# Fitting a helical minibinder to a tryptophan-rich site on a DUF2147 protein

How does a small helical protein cover a patch where large, greasy side chains sit beside positive charges? This site on a DUF2147 domain-containing protein from Weeksellaceae posed that problem, with tryptophans, a phenylalanine and an isoleucine interspersed with arginine and lysines.

Target sequence: MKKNWLLFLLLCSIAISAQYSEDDVLGKWIAEDRSVAVEVFKVNQNFRAKVVWFDDRLGSGIPMHERKDTDNPNPKLRHRKIIGMEILEGLKYKPGSQSWENGKIYDATSGRYWDSSARITKTGLLKVRGYWKFKWIGKTMTFIKINESSFTKK

Starting binder sequence: DEDNTEAGQKRKEKALRKAIRGLKKGMSIKDALRMAKGAGVSKKFLKKLKAVFEAVEADAAAQGGKEVLIAELTMKEPLLVDALRAQ

Structure prediction before any mutation:
Amino acid sequence: MKKNWLLFLLLCSIAISAQYSEDDVLGKWIAEDRSVAVEVFKVNQNFRAKVVWFDDRLGSGIPMHERKDTDNPNPKLRHRKIIGMEILEGLKYKPGSQSWENGKIYDATSGRYWDSSARITKTGLLKVRGYWKFKWIGKTMTFIKINESSFTKK
Amino acid sequence: DEDNTEAGQKRKEKALRKAIRGLKKGMSIKDALRMAKGAGVSKKFLKKLKAVFEAVEADAAAQGGKEVLIAELTMKEPLLVDALRAQ
């Protein structure tokens, strides 16, 4: 490799792209069926997500900001609001598979916890899978990135 | 087209639900798998079913036995049926 600015700029671009791929999961995502939106964030190498919006015409009909986690198996958690509730935790990025693995996801509709994994498709869709022990027994929800650049003025 | 073999798919799904019901009542995994096999469930999917049934029974034995087994099989039934449909 020659010591010139072109090769240096190329290496910098590659390093930025590689670093950015782990963090591509961060931010706000809305389910493809528009049932729910979440915000993915990172704490100490673990990826977590919280509910930021959901379609309150589904389920009980109680308004979004008043709806509570009433089906939780732990009675002490049943009074918490669905908005702001963390539903995904413990995901860790695996560079070899370019996926986020070994997480847990909570489904407030069923009151159950699942093992979780996630990946981003070539078209930029986030696929979050909740499964029981084996990835083939479970459910996948597909999310569309909420376009943060649409509100950024630069 | 597998989606158009409605009678065959319904037979497999009915047998899977019957096998799960049998497990809740004490049927062995071997007999439950034989029932699904008899309805035409593939060898590949039978291997997957065996792994899930064994894991559910092991978890139930560790956590509270029969009541846990029934609850876990009931919850997983729609997921197993969905997986069968995806064959």

The binder's helix 3 lay along a target loop carrying Trp132, Lys133, Phe134, Trp136 and Ile137. Helix 4 met the same loop and reached the strand residues Arg112, Trp114, Gly138 and Lys139. The binder had 87 residues, so every number above 100 belongs to the target.

All the complexes were modeled, and the binding outcomes are predictions drawn from them rather than measurements. Each step was made on the incumbent, the best design up to then, and compared with it.

## The target's Trp136 and the nearby strands

Step 1 changed lysine 48 to arginine and leucine 79 to valine. Lys48 had rested against Trp136, while Leu79 had touched Trp114, Ile137, Gly138 and Lys139. The pair was predicted to diminish binding sharply. No reliable bound arrangement emerged, and the effects of the two replacements could not be separated.

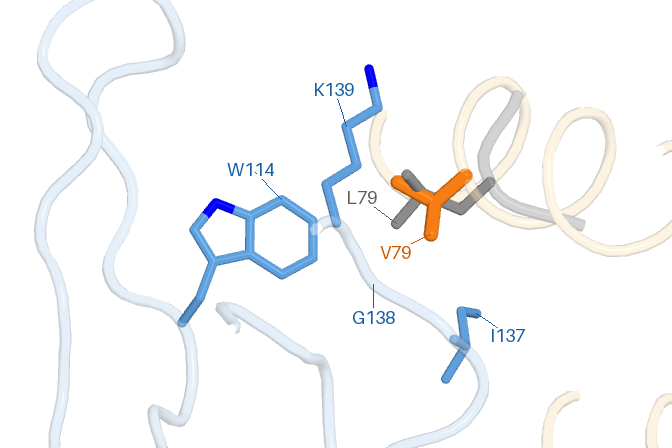
Leucine 79 to valine near Trp114, Ile137, Gly138 and Lys139, with the old side chain gray, the new one orange and target residues blue. Each close-up shows one of several predicted models, with close polar atoms joined by dashes; the discussion ignores those that don't recur across predictions.

Step 2 combined lysine 48 to tyrosine with valine 52 to asparagine. Both old residues had contacted Trp136, and Val52 also met Phe134 and Ile137. By the model, this variant was far less likely to bind, and its placement was uncertain. A polar amide among hydrophobic groups may have been costly, though the tyrosine could also have contributed.

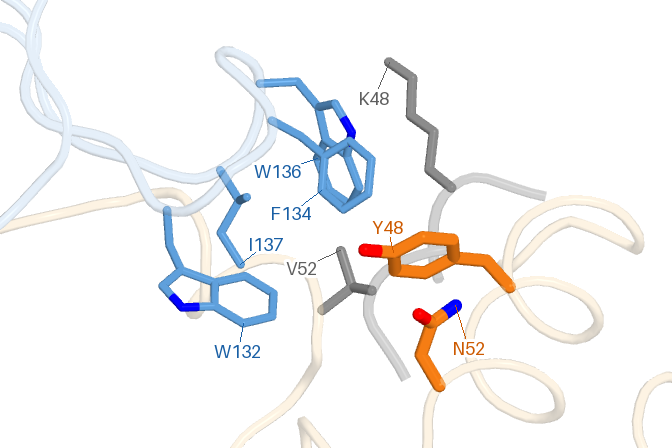
Valine 52 to asparagine and lysine 48 to tyrosine, laid onto the earlier design's pose beside Trp132, Phe134, Trp136 and Ile137.

In step 3, alanine 83 to glycine removed a methyl group that had sat against Trp136. Predicted binding diminished. Gly83 only grazed the ring, and although Leu84 moved into contact with it, Phe45 lost Trp136, Ala55 lost Lys133 and Lys76 lost Ile137. Less packing and glycine's poor helix propensity probably let the binder shift.

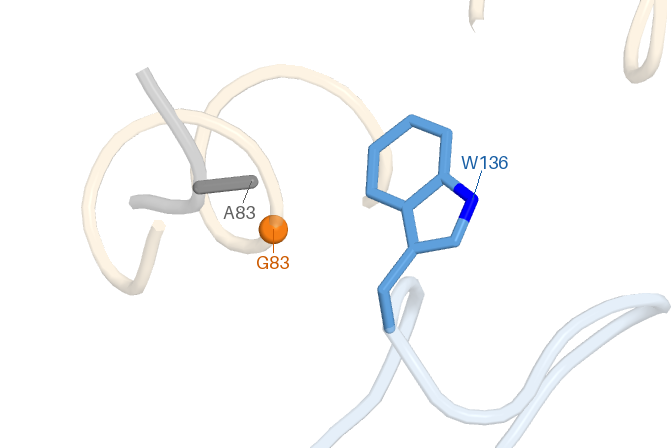
Alanine 83 to glycine beside Trp136.

Step 4 tested leucine 79 to valine alone, at the position spanning Trp114 and the stretch from Ile137 to Lys139. The model made binding much less likely and found no dependable pose. Valine is shorter and branches close to the backbone, so it probably could not fill leucine's space. This replacement was enough to account for step 1, leaving the effect of Arg48 unknown.

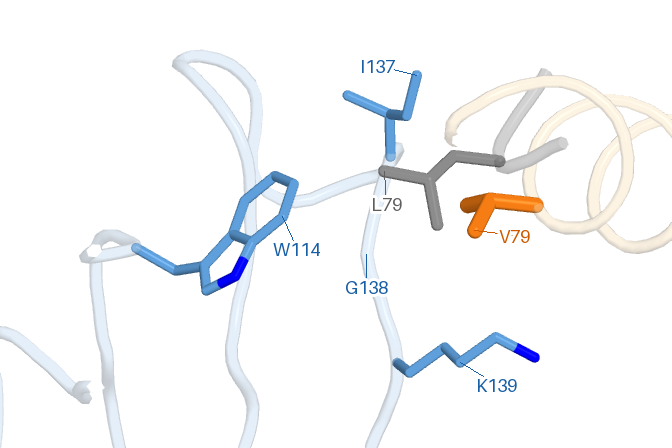
Leucine 79 to valine with Trp114, Ile137, Gly138 and Lys139.

## The target's Arg112 and the binder's periphery

Step 5 paired glutamate 72 to tyrosine with lysine 76 to glutamate. Glu72 had formed a salt bridge with Arg112, and Lys76 had lain against Trp132 and Ile137, its charge near that same arginine. A steep drop in binding was predicted, with no trustworthy complex to inspect. Either a bulky ring at 72 or a carboxylate beside the hydrophobic loop could have been responsible.

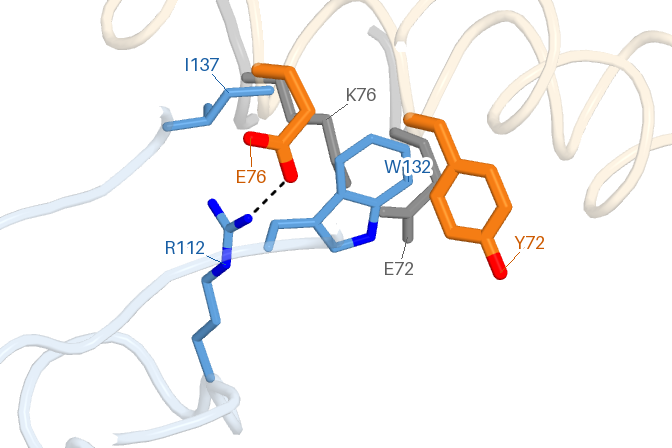
Lysine 76 to glutamate and glutamate 72 to tyrosine near Arg112, Trp132 and Ile137.

Step 6 changed lysine 10 to proline in helix 1 and alanine 58 to lysine in helix 3, where neither old residue had kept steady contact with the target. Together they were predicted to boost binding, and both were carried forward. The new residues made no lasting contact either, so the interface did not explain the gain, and neither could be credited alone.

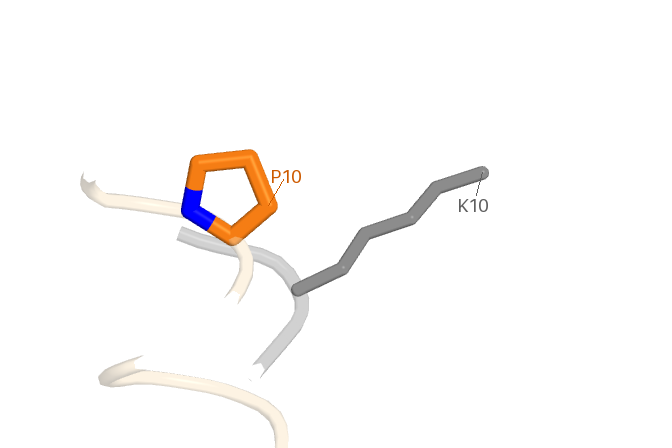
Lysine 10 to proline, with no target residue close enough to be drawn.

## The middle of helix 3 and the near end of helix 4

Step 7 was valine 52 to alanine. In the incumbent, Val52 touched Trp132, Phe134, Trp136 and Ile137. The variant was more likely to bind, by the model, and became the new incumbent. Ala52 touched only Trp136, and Lys76 lost its contact with Ile137. A small nonpolar side chain may have let the helix sit more comfortably against the loop, and alanine also suits a helix better than valine does.

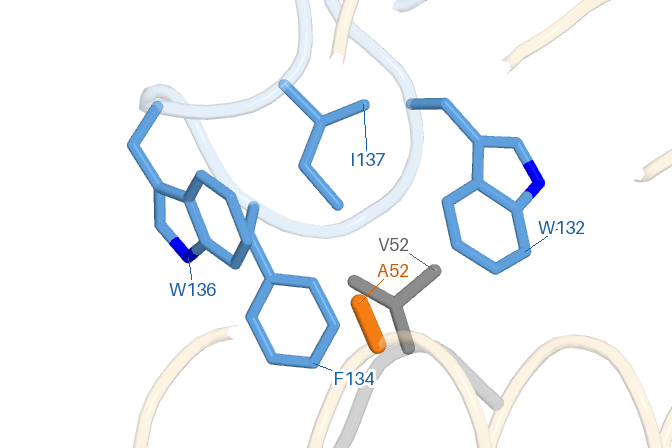
Valine 52 to alanine facing Trp132, Phe134, Trp136 and Ile137.

With step 8, methionine 75 to phenylalanine altered a side chain that lay across Arg112 and Trp114. This was predicted to diminish binding greatly. Phe75 kept the same partners, so the contacts alone gave no explanation. Perhaps the rigid ring fitted less well than a flexible, uncharged methionine.

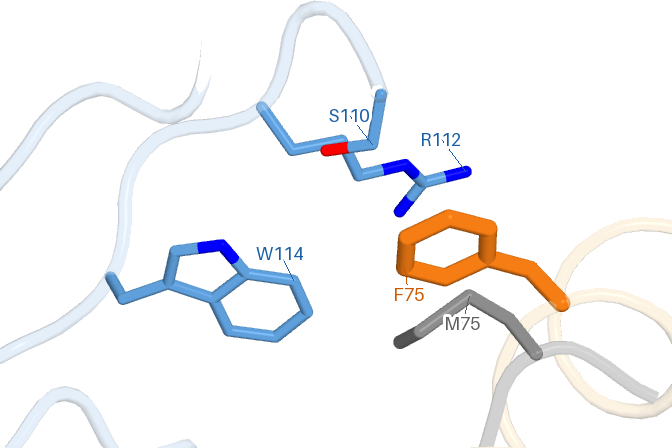
Methionine 75 to phenylalanine near Ser110, Arg112 and Trp114.

Step 9 changed glutamate 72 to tryptophan, replacing the salt-bridge partner of Arg112. Binding became far less likely in the model, which could not place the binder with any certainty. The charge pair was necessarily gone, but the ring's bulk may have mattered as much or more, which would also fit the tyrosine in step 5.

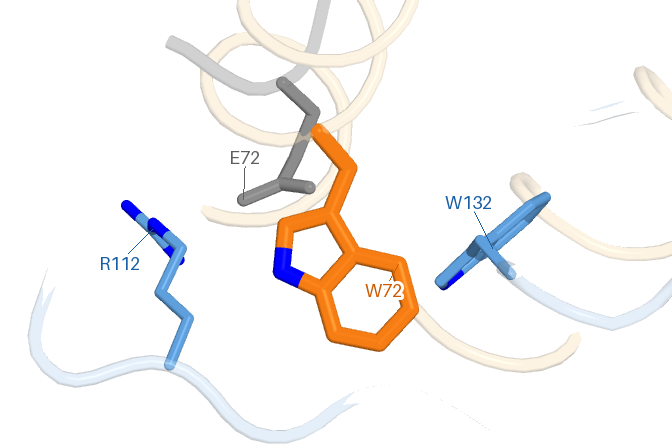
Glutamate 72 to tryptophan beside Arg112 and Trp132.

## The flanks of the target's Trp136 and Trp132

Step 10, phenylalanine 45 to valine, took away a ring that had leaned on Trp136. The result was less likely to bind, according to the model. Val45 had no steady hold on the target. Leu49 and Gln87 picked up Trp136 and Ala83 reached Ile137, but Ala52 and Leu80 lost Trp136, and Met75 lost Trp114. Apparently the rearranged packing could not make up for the large side chain.

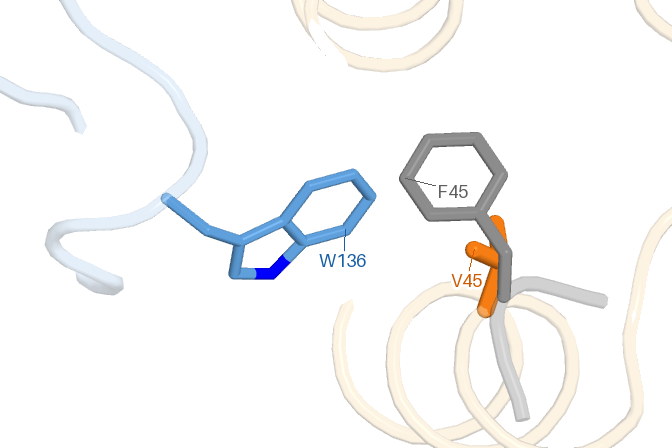
Phenylalanine 45 to valine next to Trp136.

Step 11 joined phenylalanine 45 to methionine with leucine 79 to histidine, changing a Trp136 contact along with the residue set between Trp114 and Ile137. The prediction was for greatly diminished binding, and no convincing complex formed. A flat, polar histidine may have been a poor match for leucine's space, but Met45 was not tested separately.

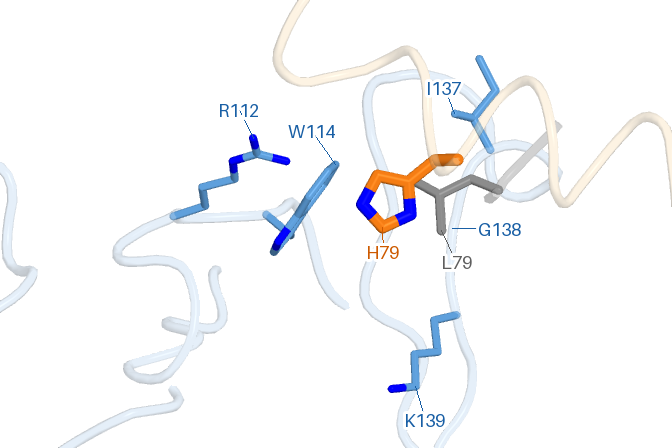
Leucine 79 to histidine among Arg112, Trp114, Ile137, Gly138 and Lys139.

Step 12 made methionine 75 to arginine and lysine 76 to leucine. Met75 had covered Arg112 and Trp114, while Lys76 touched Trp132 and held its charge close to Arg112. Predicted binding was essentially unchanged, so the incumbent stayed. Leu76 kept the Trp132 contact, and Arg75 lay against Arg112 but lost Trp114. In effect, the repulsion had moved one position along the helix.

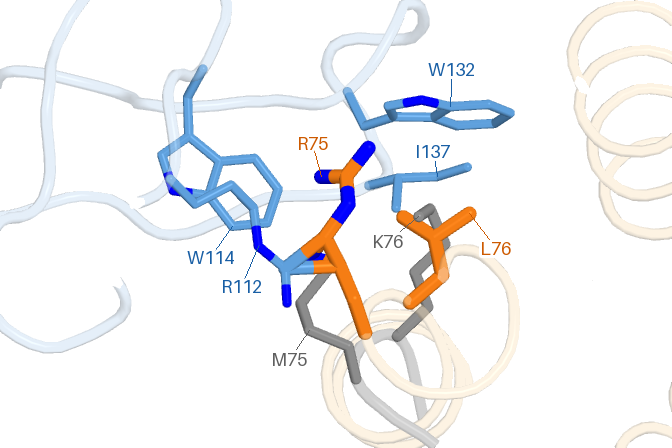
Methionine 75 to arginine and lysine 76 to leucine with Arg112, Trp114, Trp132 and Ile137.

Step 13 took lysine 76 to leucine on its own, again replacing the residue beside Trp132 and Arg112. It was predicted to boost binding and joined the incumbent. Leu76 nestled against Trp132, and Met75 now reached that ring too. Hydrophobic packing without the repelling charge was the likely benefit, which Arg75 had apparently cancelled in step 12. The Glu72 salt bridge with Arg112 disappeared, suggesting that it was dispensable here.

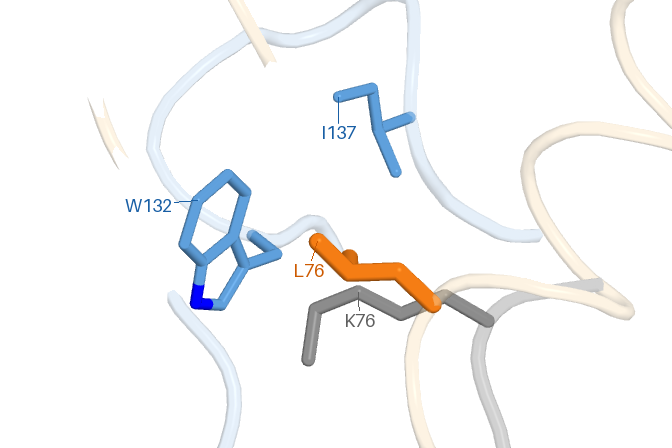
Lysine 76 to leucine near Trp132 and Ile137.

## The helices along the target's loop

In step 14, alanine 55 to tryptophan enlarged a residue that faced Trp132, Lys133 and Phe134. The model rated binding as less likely. Trp55 met the same neighbors, while the salt bridge from Asp59 to Lys133 was lost. The large ring may have pushed that part of the helix out of position.

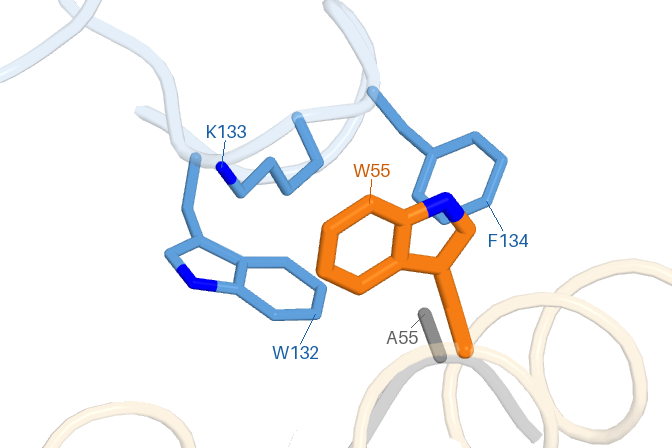
Alanine 55 to tryptophan against Trp132, Lys133 and Phe134.

Step 15 was leucine 49 to isoleucine, at a position that only brushed Trp136. It left predicted binding about level and was not kept. Ile49 made similarly faint contact, so the different branching probably mattered little to the target.

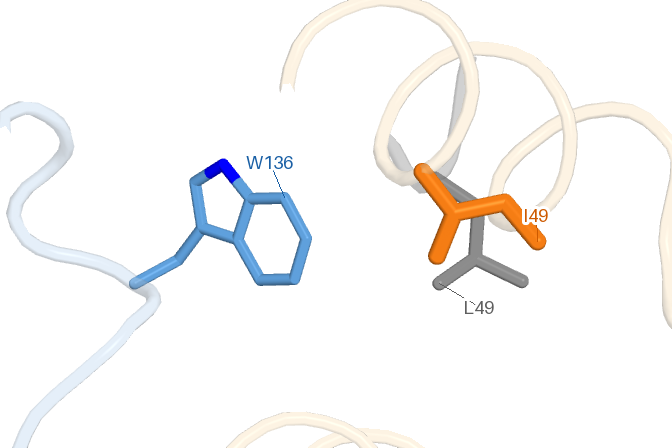
Leucine 49 to isoleucine near Trp136.

Step 16 changed alanine 52 to asparagine, where the methyl group had touched Trp136. This variant was much less likely to bind, by the model. Asn52 contacted Trp136 and Ile137, while Asp59 gained packing against Lys133 and Glu72 against Trp132. The extra contacts probably could not pay for burying an amide on a nonpolar surface, an explanation that also fitted step 2.

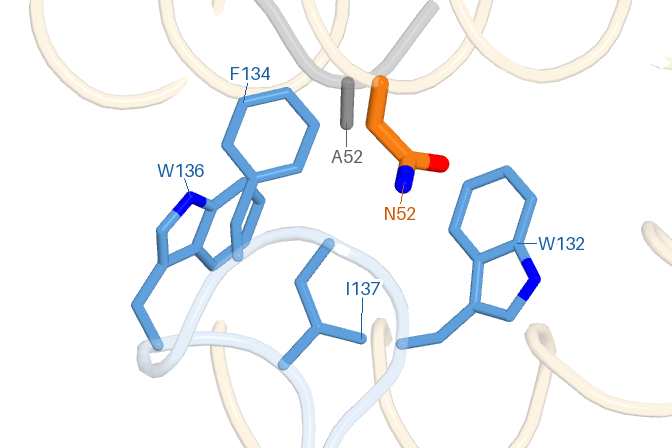
Alanine 52 to asparagine facing Trp132, Phe134, Trp136 and Ile137.

Step 17 combined valine 56 to isoleucine with leucine 80 to arginine. Val56 had sat on Trp132, and Leu80 on Trp136 and Ile137. The pair was predicted to diminish binding severely, and the bound position was unresolved. A charge in Leu80's greasy surroundings seemed the likelier cause, though crowding by Ile56 could not be excluded.

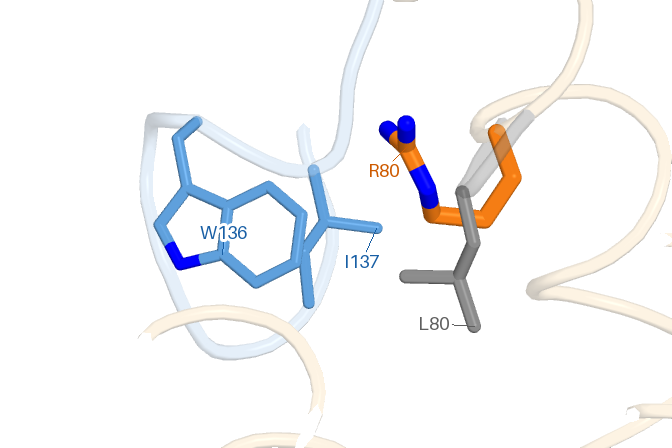
Leucine 80 to arginine beside Trp136 and Ile137.

## The resulting interface

The best design overall came from step 13 and carried lysine 10 to proline, valine 52 to alanine, alanine 58 to lysine and lysine 76 to leucine. By the model, it was far more likely to bind than the starting design, and its interface was predicted with confidence.

Final binder sequence: DEDNTEAGQPRKEKALRKAIRGLKKGMSIKDALRMAKGAGVSKKFLKKLKAAFEAVEKDAAAQGGKEVLIAELTMLEPLLVDALRAQ

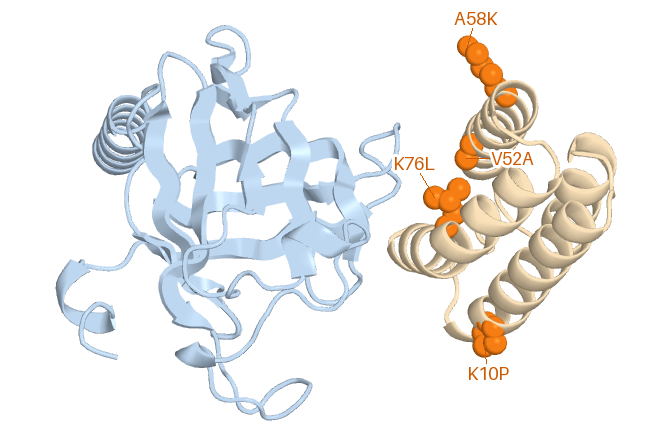
The whole final complex, with the target pale blue, the binder pale orange and side chains that differ from the start as orange spheres.

The predictions favored a closely fitted, mostly nonpolar binder face. Around the target's Trp136, that meant a large Phe45 and the small methyl groups of Ala52 and Ala83, with Lys48 and Leu80 also in contact. Along the target's Trp132, Lys133 and Phe134, they favored a small Ala55, flanked by Ala51 and Val56, with Asp59 pairing with Lys133. On helix 4, they favored leucine at 76 against Trp132, flexible methionine at 75 over Arg112 and Trp114, and leucine at 79 between Trp114 and Ile137.

The predictions argued against bulky aromatics at 55, 72 and 75, a polar amide at 52, valine at 45 or 79, glycine at 83, and positive charge next to the target's Arg112. Histidine at 79 and arginine at 80 were also suspect, though each was seen only alongside another replacement.